The target is citrate lyase acyl carrier protein, from bacteria: MEILNNAIAGTLESSDAQVQVFPQKGELNIHVESSVMNQYGRQIKLTAENTLKQLGVTEGKLIIIDKGALECTLKARIECAVFRSCGQSETNIPWEVL

The starting binder is an antibody Fv: VH: QVQLVQSGAEVKKPGASVKVSCRASGYTITDYDMHWVRQAPGQGLEWMGWSIPHNGLTNYTQKFQGRVTLTTDTSINTAYMELSRLRPDDTAVYYCAREDWGESDSTYLDPWGQGTLVTVSS VL: QSVLTQPPSASGSPGQSVTISCTGTSNGNKKMSSVSWYQHHPGKAPKLMIYEDSQRASGVPDRFSGSKSGNTASLTVSGLQAEDEADYYCNSEKSVTTFVFGGGTKLTVL

Here is the predicted structure of the unmutated complex.
């Protein structure tokens, strides 16, 4: 998949994460803000990298603002933001990648 | 004061394994991630990998994948690096270092352990 | 940054200034990731000097300064003293979850 447009998923509420995605050529950039960065920042970046790899995303910028999201919540927000960014949202969702 | 104290020097034969300990004091080891770095004689610092003590997740450079194991015993506030199938070119000083975060999502290593010399010779 | 390139050596007289460069080898318009600098006296633990390109670590004299422009980070040591003779390493992200050190610069105080 390819990030073609700006998109957003999730919220800034407790136990959630907001994920913003932006087109960017030539690199993959992941910026994380978390109230628990020392304990979870590395895990958040790893989850983001793995999720983008599963979606086949090799270029773009993500901004993740974590408010204590579970790993499964963060993964779902990244997937949703990426799907919104590339126009894949309806009957052609690649369920085997999710 | 935050401090990392490593186990003493070791001499090993090729094919053996070594397990280096890194005891944290002045903080709870599960609050921060741990990196391991080595320096072979006449060489620079080489990043090996990190571990997340509170959940056991790890990541290594490709060079060490399959030979290095990073673990933590939280009951004694101690991290471990085990390197298997040792070769003479694994002779190096091995360091543990605590990862901390700046104001952005960038990181740095502070403090470092004093280092553990591992010598691999026949 | 796949590789961080440092000069293998640098030197200066007491009281002079010395600048050590750290250049990323990534191509094109890619922004260099945040850089940290470490001082290493042989036989001792490495010591954090600079983080986030230009922030001095606690207890580091203000004669140590860092900067970054394009794909080159710089460590400047002003008012050079004998104790500054050491190896200096830059460090940055190699990928989202991996890291790399520069090759190191041996600083000699003449």
């Amino acid at each position: 998949m390819e990030i073609l447009n700006n998109a957003i998923a999730g919220t800034l509420e407790s136990s959630d994460a907001q994920v913003q995605v932006f087109p960017q050529k030539g690199e993959l950039n992941i910026h994380v803000e978390s109230s628990v960065m020392n304990q979870y920042g590395r895990q958040i970046k790893l989850t983001a990298e793995n999720t983008l790899k599963q979606l086949g995303v090799t270029e773009g910028k993500l901004i993740i603002i974590d408010k204590g999201a579970l790993e499964c919540t963060l993964k779902a927000r990244i997937e949703c933001a990426v799907f919104r960014s590339c126009g894949q949202s309806e009957t052609n969702i690649p369920w085997e990648v999710l | 004061q935050v401090q990392l104290v490593q186990s003493g020097a070791e001499v090993k034969k090729p094919g053996a394994s070594v397990k280096v300990s890194c005891r944290a004091s002045g903080y709870t080891i599960t609050d921060y991630d741990m990196h391991w770095v080595r320096q072979a004689p006449g060489q620079g610092l080489e990043w090996m990998g990190w571990s997340i003590p509170h959940n056991g997740l790890t990541n290594y450079t490709q060079k060490f994948q399959g030979r290095v194991t990073l673990t933590t015993d939280t009951s004694i506030n101690t991290a471990y690096m085990e390197l298997s199938r040792l070769r003479p070119d694994d002779t190096a000083v091995y360091y543990c270092a605590r990862e901390d975060w700046g104001e952005s999502d960038s990181t740095y290593l502070d403090p470092w352990g004093q280092g553990t010399l591992v010598t691999v010779s026949s | 940054q796949s590789v961080l390139t440092q000069p293998p050596s640098a030197s200066g007289s007491p009281g002079q200034s010395v600048t050590i460069s750290c250049t990323g080898t990534s191509n094109g318009n890619k922004k260099m990731s945040s850089v940290s600098w470490y001082q290493h006296h042989p036989g001792k633990a490495p010591k954090l000097m600079i983080y986030e390109d230009s922030q001095r670590a606690s207890g580091v004299p203000d004669r140590f300064s860092g900067s970054k422009s394009g794909n080159t980070a710089s460590l400047t040591v002003s008012g050079l003293q004998a104790e500054d003779e050491a190896d200096y390493y830059c460090n940055s992200e190699k990928s989202v979850t991996t890291f790399v050190f520069g090759g190191g610069t041996k600083l000699t105080v003449l």

The site centers on a helical stretch of the target between M37 and E49, beside a strand carrying H31 and V32. Antibody residues take the prefix H: or L: for heavy or light chain, numbered sequentially along each, and target residues have no prefix. All structures and binding outcomes here are predicted by computation, not measured. Each design is made from the incumbent, the best so far, and compared with it.

## Design 1: CDR-H2 and CDR-H3

The substitutions are H:H54->R, H:N55->K and H:W101->F. The histidine rests against Q39 and Y40 and hydrogen-bonds to the Q39 backbone, while the asparagine bonds to Q43. The tryptophan covers M37, N38, G41, R42 and K45 and bonds to the M37 backbone.

The design ranks higher and becomes the incumbent. H:R54 keeps the histidine's contacts and also bonds to Q43, where H:K55 now simply leans. H:F101 gives up the M37 bond and the K45 contact, and H:T107 gains a bond to R42. Arginine's reach may help, but no substitution can be credited alone.

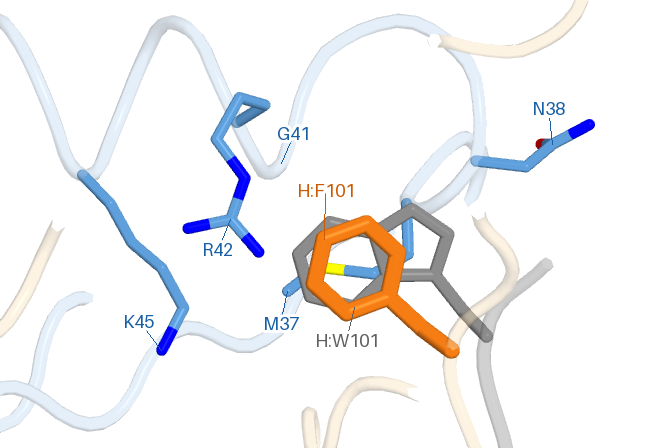
H:W101->F beside M37, N38, G41, R42 and K45, with the old side chain gray, the new one orange and target residues blue. The close-ups each come from a single predicted structure, whose polar contacts are dashed; some don't hold up in repeat predictions, and the text doesn't count them.

## Design 2: heavy position 107

H:T107->S removes a methyl group from the residue that hydrogen-bonds to R42.

The ranking is about level, so the incumbent stays. Serine makes the same bond, suggesting that the methyl contributes little.

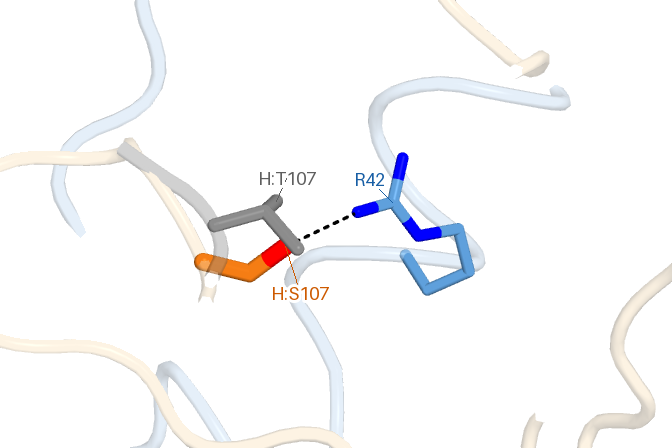
H:T107->S next to R42.

## Design 3: heavy position 32

H:Y32->W enlarges a CDR-H1 ring that lies against N38.

This ranks neither clearly higher nor lower and is not kept. Tryptophan meets N38 too, and its extra surface finds no new partner.

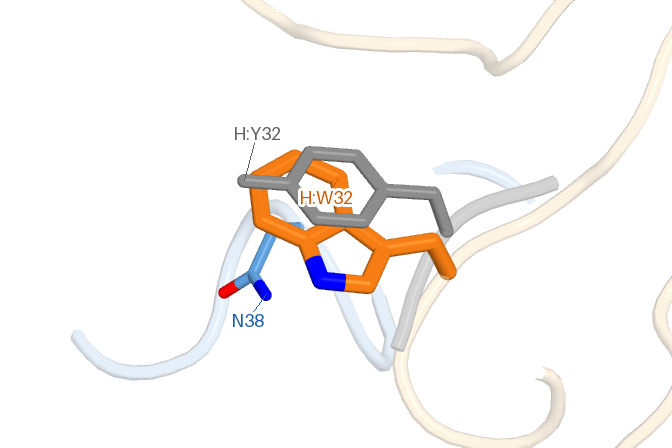
H:Y32->W next to N38.

## Design 4: four loops

H:R54->K alters the residue spanning Q39, Y40 and Q43. With it come H:T30->E, H:D100->E and L:K30->Y, at positions that graze Q39, N38 and E27 respectively.

The combination ranks lower. H:K54 bonds to Q39 but loses Y40 and Q43. H:E100 still skims N38, and the other two make no lasting contact. Positive charge alone may not replace arginine's flat, multiply bonding tip, though the other substitutions could share the blame.

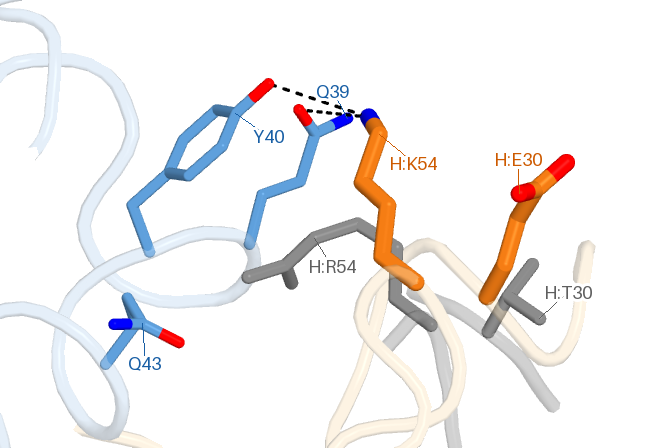
H:R54->K and H:T30->E near Q39, Y40 and Q43.

## Design 5: around Q39 and beyond

H:R54->P replaces the same arginine, and H:D31->S changes a residue whose backbone bonds to N38. H:S104->F sits at the fringe of H31, and L:N29->I has no stable partner.

The result ranks far lower. Proline loses the arginine's contacts, while H:S31 forms a backbone bond with Q39 and the other two gain nothing. The vacated Q39 and Y40 patch is a likely cause, and proline may also constrain the loop.

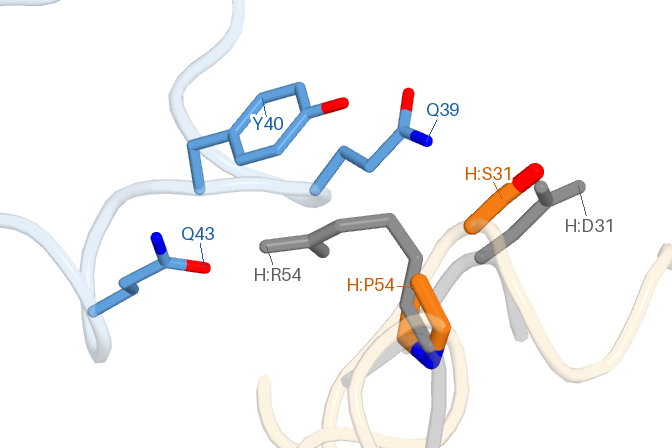
H:R54->P and H:D31->S near Q39, Y40 and Q43.

## Design 6: heavy position 100

H:D100->N neutralizes a CDR-H3 residue that only brushes N38.

It ranks higher, giving a new incumbent. The asparagine is just as peripheral, but neighboring H:F101 gains a backbone bond to N38 and contact with K45, while H:D31 loses its N38 bond. Removing a charge may help this acidic loop settle, although the residue's own contacts do not explain the gain.

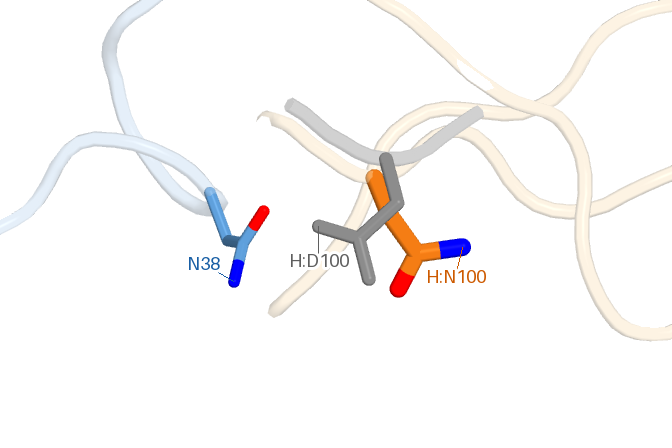
H:D100->N next to N38.

## Design 7: across three loops

H:K55->N, beside Q43, and H:F101->W, over the helix from M37 to K45, restore starting residues. H:R54->G strips the side chain from Q39, Y40 and Q43, and L:F99->L replaces a ring lying against R42.

This design falls far below the incumbent. The restored residues engage the target much as they did originally, but glycine makes no stable contact and leucine hardly reaches R42. H:T107 also loses its R42 bond. The losses at H:54 and L:99 look the likelier causes.

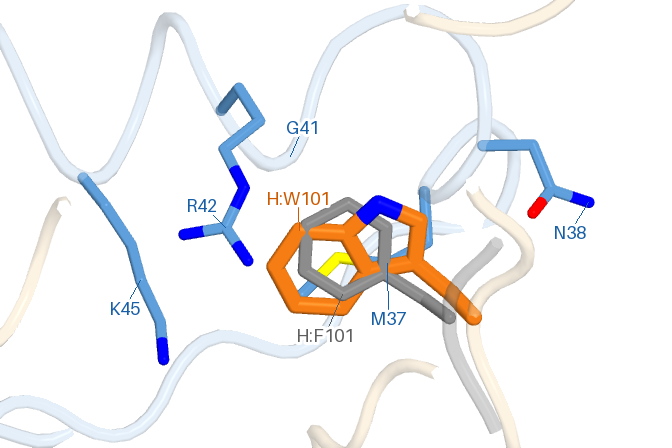
H:F101->W against M37, N38, G41, R42 and K45.

## Design 8: the heavy chain around R42

H:W50->D replaces a ring touching R42 and L46, and H:F101->S replaces the ring over M37, G41, R42 and K45. H:T107->Y changes a hydrogen-bond partner of R42, and H:N100->T lies at the edge of N38.

The ranking is far lower, and the antibody cannot be placed reliably, so new contacts are unknown. Trading two aromatics for small polar residues plausibly removes much of the surface that seats the helix.

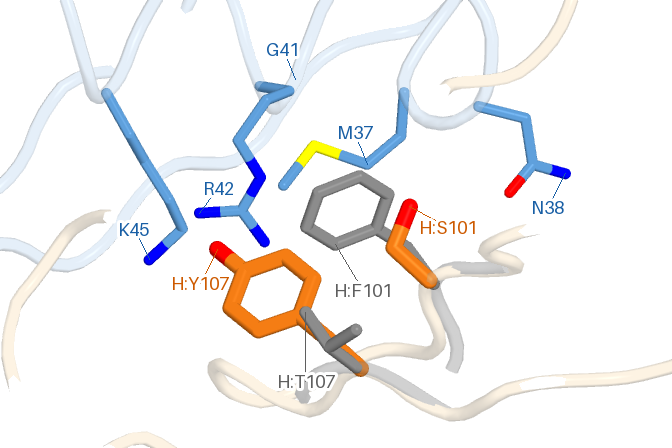
H:F101->S and H:T107->Y near M37, N38, G41, R42 and K45, with the variant laid onto the earlier design's pose.

## Design 9: both chains

H:F101->W over the helix and L:F99->L beside R42 return. They join H:R54->N, at Q39, Y40 and Q43, and L:K30->G, which removes a lysine now salt-bridged to E27.

It ranks far lower. Tryptophan regains its M37 backbone bond, but asparagine only skims the arginine's partners, and both light-chain positions lose contact. A well-connected ring at H:101 apparently cannot offset those losses.

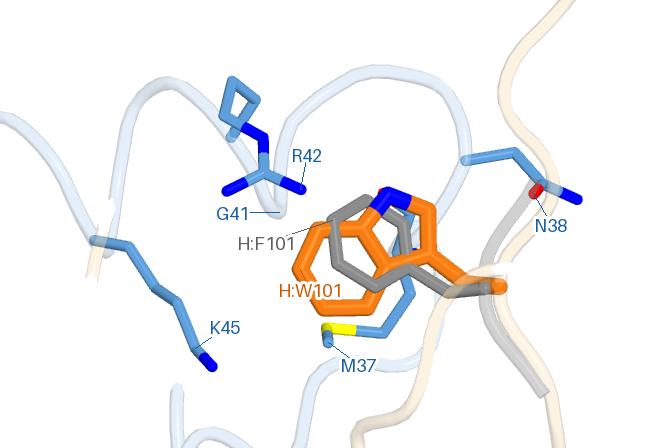
H:F101->W beside M37, N38, G41, R42 and K45.

## Design 10: heavy positions 52, 54 and 100

H:I52->L reshapes a side chain against R42 and Q43. H:R54->N again shortens the residue spanning Q39, Y40 and Q43, and H:N100->I changes one bordering N38.

The incumbent ranks higher and stays. Leucine keeps both contacts and isoleucine stays marginal, but H:N54 holds only Y40. L:E93 gains a salt bridge to R42, while H:D105 loses its bridge to K45 and H:T107 its bond to R42. Asparagine's short reach may be part of the cost.

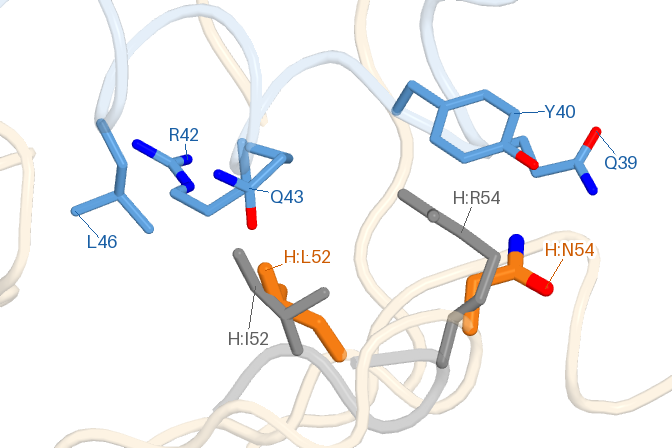
H:R54->N and H:I52->L among Q39, Y40, R42, Q43 and L46.

## Design 11: light position 99

L:F99->K exchanges the CDR-L3 ring against R42 for a flexible, positive side chain.

This substitution alone ranks far lower. Lysine finds no stable contact, and CDR-H3 loses its H:T107 bond to R42 and its H:D105 bond to H31. An aromatic face suits arginine, whereas lysine probably repels it. The ring may also support CDR-H3 where the two chains meet.

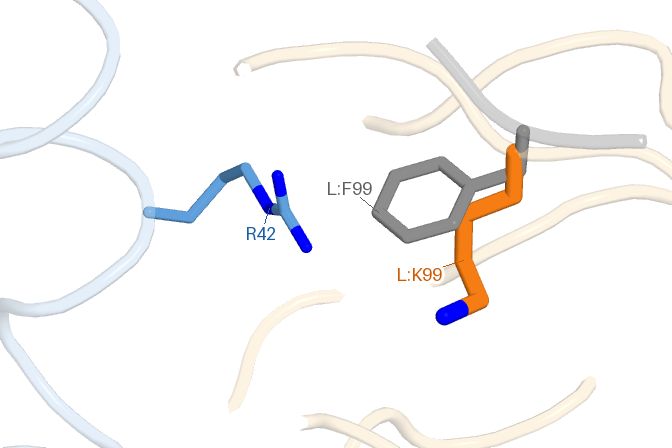
L:F99->K next to R42.

## Design 12: the heavy-chain loops

H:D105->S changes a residue that bonds to H31 and the V32 backbone and salt-bridges to K45. It comes with H:T107->S, at the R42 bond, H:L57->D, against L46, and H:D31->T, on the margin of N38 and Q39.

The design ranks higher and takes over as incumbent. H:S105 nestles against H31 and V32, keeps the V32 backbone bond, and hydrogen-bonds to K45 through both side chain and backbone. H:D57 still meets L46, H:T31 stays peripheral, and H:S107 now only grazes R42. Serine may fit more snugly between strand and helix, but its contribution is not isolated.

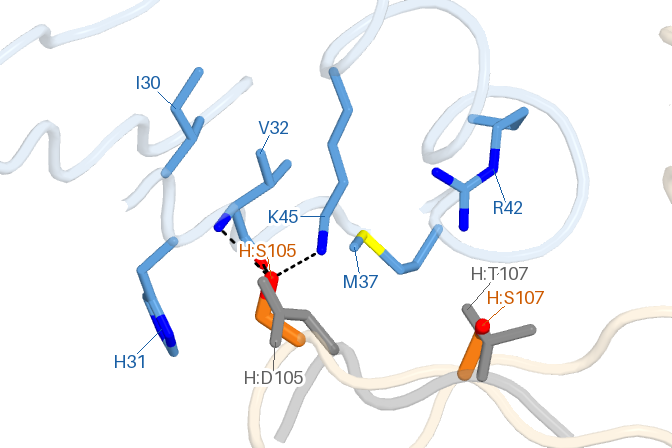
H:D105->S and H:T107->S with I30, H31, V32, M37, R42 and K45.

## Design 13: positions H:54, H:105 and L:99

H:S105->W puts a large ring in place of the serine linking H31, V32 and K45. H:R54->Y changes the contact with Q39 and Y40, and L:F99->K again replaces the ring at R42.

The ranking drops far below the incumbent's. Tryptophan touches V32, I44 and K45 without serine's hydrogen bonds, tyrosine keeps its neighbors but not the Q39 backbone bond, and lysine loses R42. Since L:F99->K was very costly alone, the other two are hard to judge.

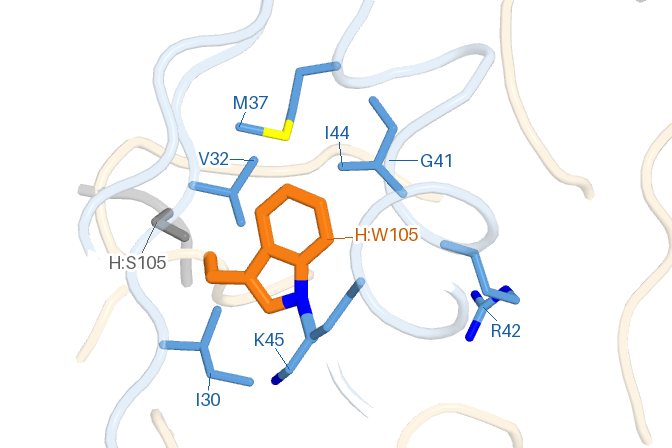
H:S105->W among I30, V32, M37, G41, R42, I44 and K45.

## Design 14: CDR-H2 and both third loops

H:R54->S shortens the residue at Q39 and Y40, and H:S105->I replaces the serine bonded to V32 and K45. L:F99->Y adds a hydroxyl beside R42, and L:S95->Y enlarges a residue skirting E49.

These substitutions rank far lower together. H:S54 and L:Y95 make no lasting contact. H:I105 touches V32, M37 and K45 without hydrogen bonds, and L:Y99 bonds to R42 instead of lying against it. H:I52 also loses R42, suggesting a shifted fit that the new contacts do not repay.

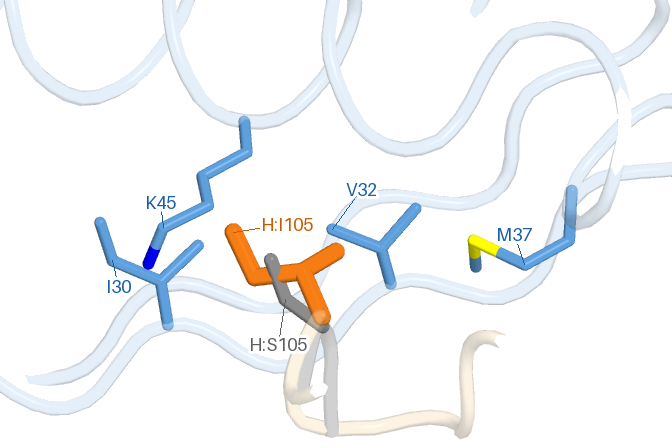
H:S105->I near I30, V32, M37 and K45, with the old binder laid onto the new pose.

## Design 15: near L46 and H31

L:T97->L replaces a threonine that touches L46 and hydrogen-bonds to E49. H:D57->P also borders L46, and H:S104->V changes a residue whose backbone bonds to H31.

The trio ranks lower. Leucine adds contact with K45 but cannot bond to E49, and proline still meets L46. Valine loses the H31 bond, and neighboring H:S105 loosens its hold on H31, V32 and K45. Added hydrophobic surface seems a poor trade for these polar contacts.

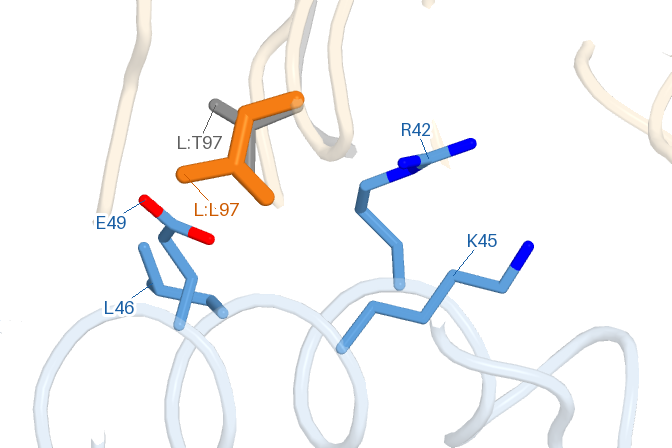
L:T97->L with R42, K45, L46 and E49.

## Design 16: heavy position 101

H:F101->L swaps out the ring covering M37, G41, R42 and K45, at a residue whose backbone bonds to N38.

The leucine design ranks lower. It keeps most of those contacts but loses K45, and H:S105 slips from H31. A flat ring probably covers the helix better around G41, which has no side chain.

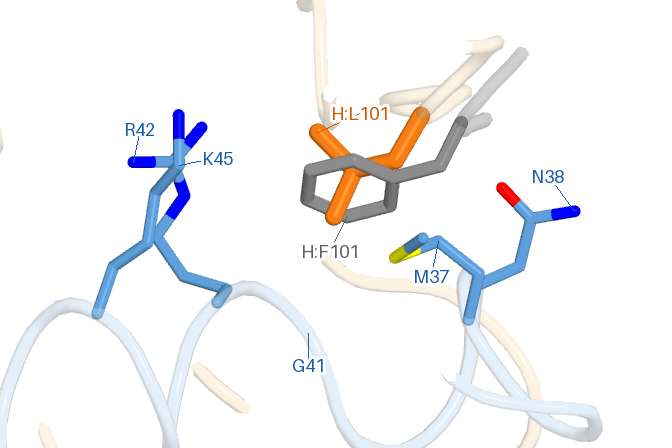
H:F101->L against M37, N38, G41, R42 and K45.

## What the predictions favor

Design 12 is the overall best, ranking far higher than the start with a confidently predicted interface: VH: QVQLVQSGAEVKKPGASVKVSCRASGYTITTYDMHWVRQAPGQGLEWMGWSIPRKGDTNYTQKFQGRVTLTTDTSINTAYMELSRLRPDDTAVYYCARENFGESSSSYLDPWGQGTLVTVSS VL: QSVLTQPPSASGSPGQSVTISCTGTSNGNKKMSSVSWYQHHPGKAPKLMIYEDSQRASGVPDRFSGSKSGNTASLTVSGLQAEDEADYYCNSEKSVTTFVFGGGTKLTVL

It carries H:D31->T, H:H54->R, H:N55->K, H:L57->D, H:D100->N, H:W101->F, H:D105->S and H:T107->S.

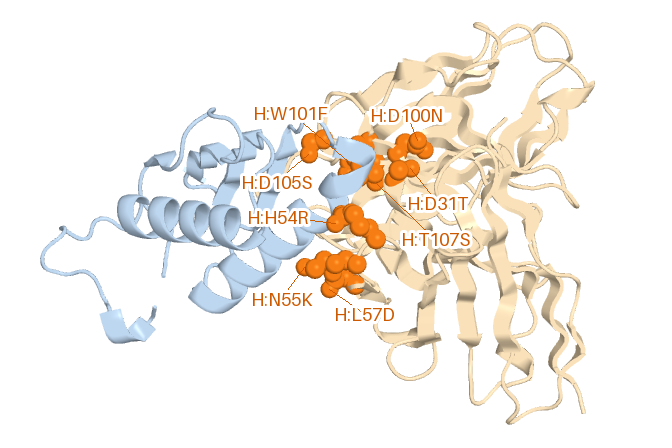
The final complex, with the target pale blue, the binder pale orange and side chains that differ from the start as orange spheres.

The predictions favor enclosing R42 with the aromatics H:W50, H:F101 and L:F99, alongside H:I52 and a salt bridge from H:E99. The single substitutions give the firmest evidence: phenylalanine beats lysine at L:99 and leucine at H:101, and neutral asparagine beats aspartate at H:100.

Toward Q39 and Y40, they favor arginine at H:54, although every replacement came with other changes. Small hydrogen-bonding residues appear to suit the flanks, with H:S105 at V32 and K45 and L:T97 at E49. Around the rim, the final model pairs H:K55 with E71, L:K30 with E27 and L:E93 with K45. There is some latitude at H:32, which accepts tyrosine or tryptophan, and at H:107, which accepts threonine or serine.

For predicted binding, avoid a positive charge at L:99, shrinking the rings around R42, shortening H:54, and trading the flanking hydrogen bonds for hydrophobic bulk.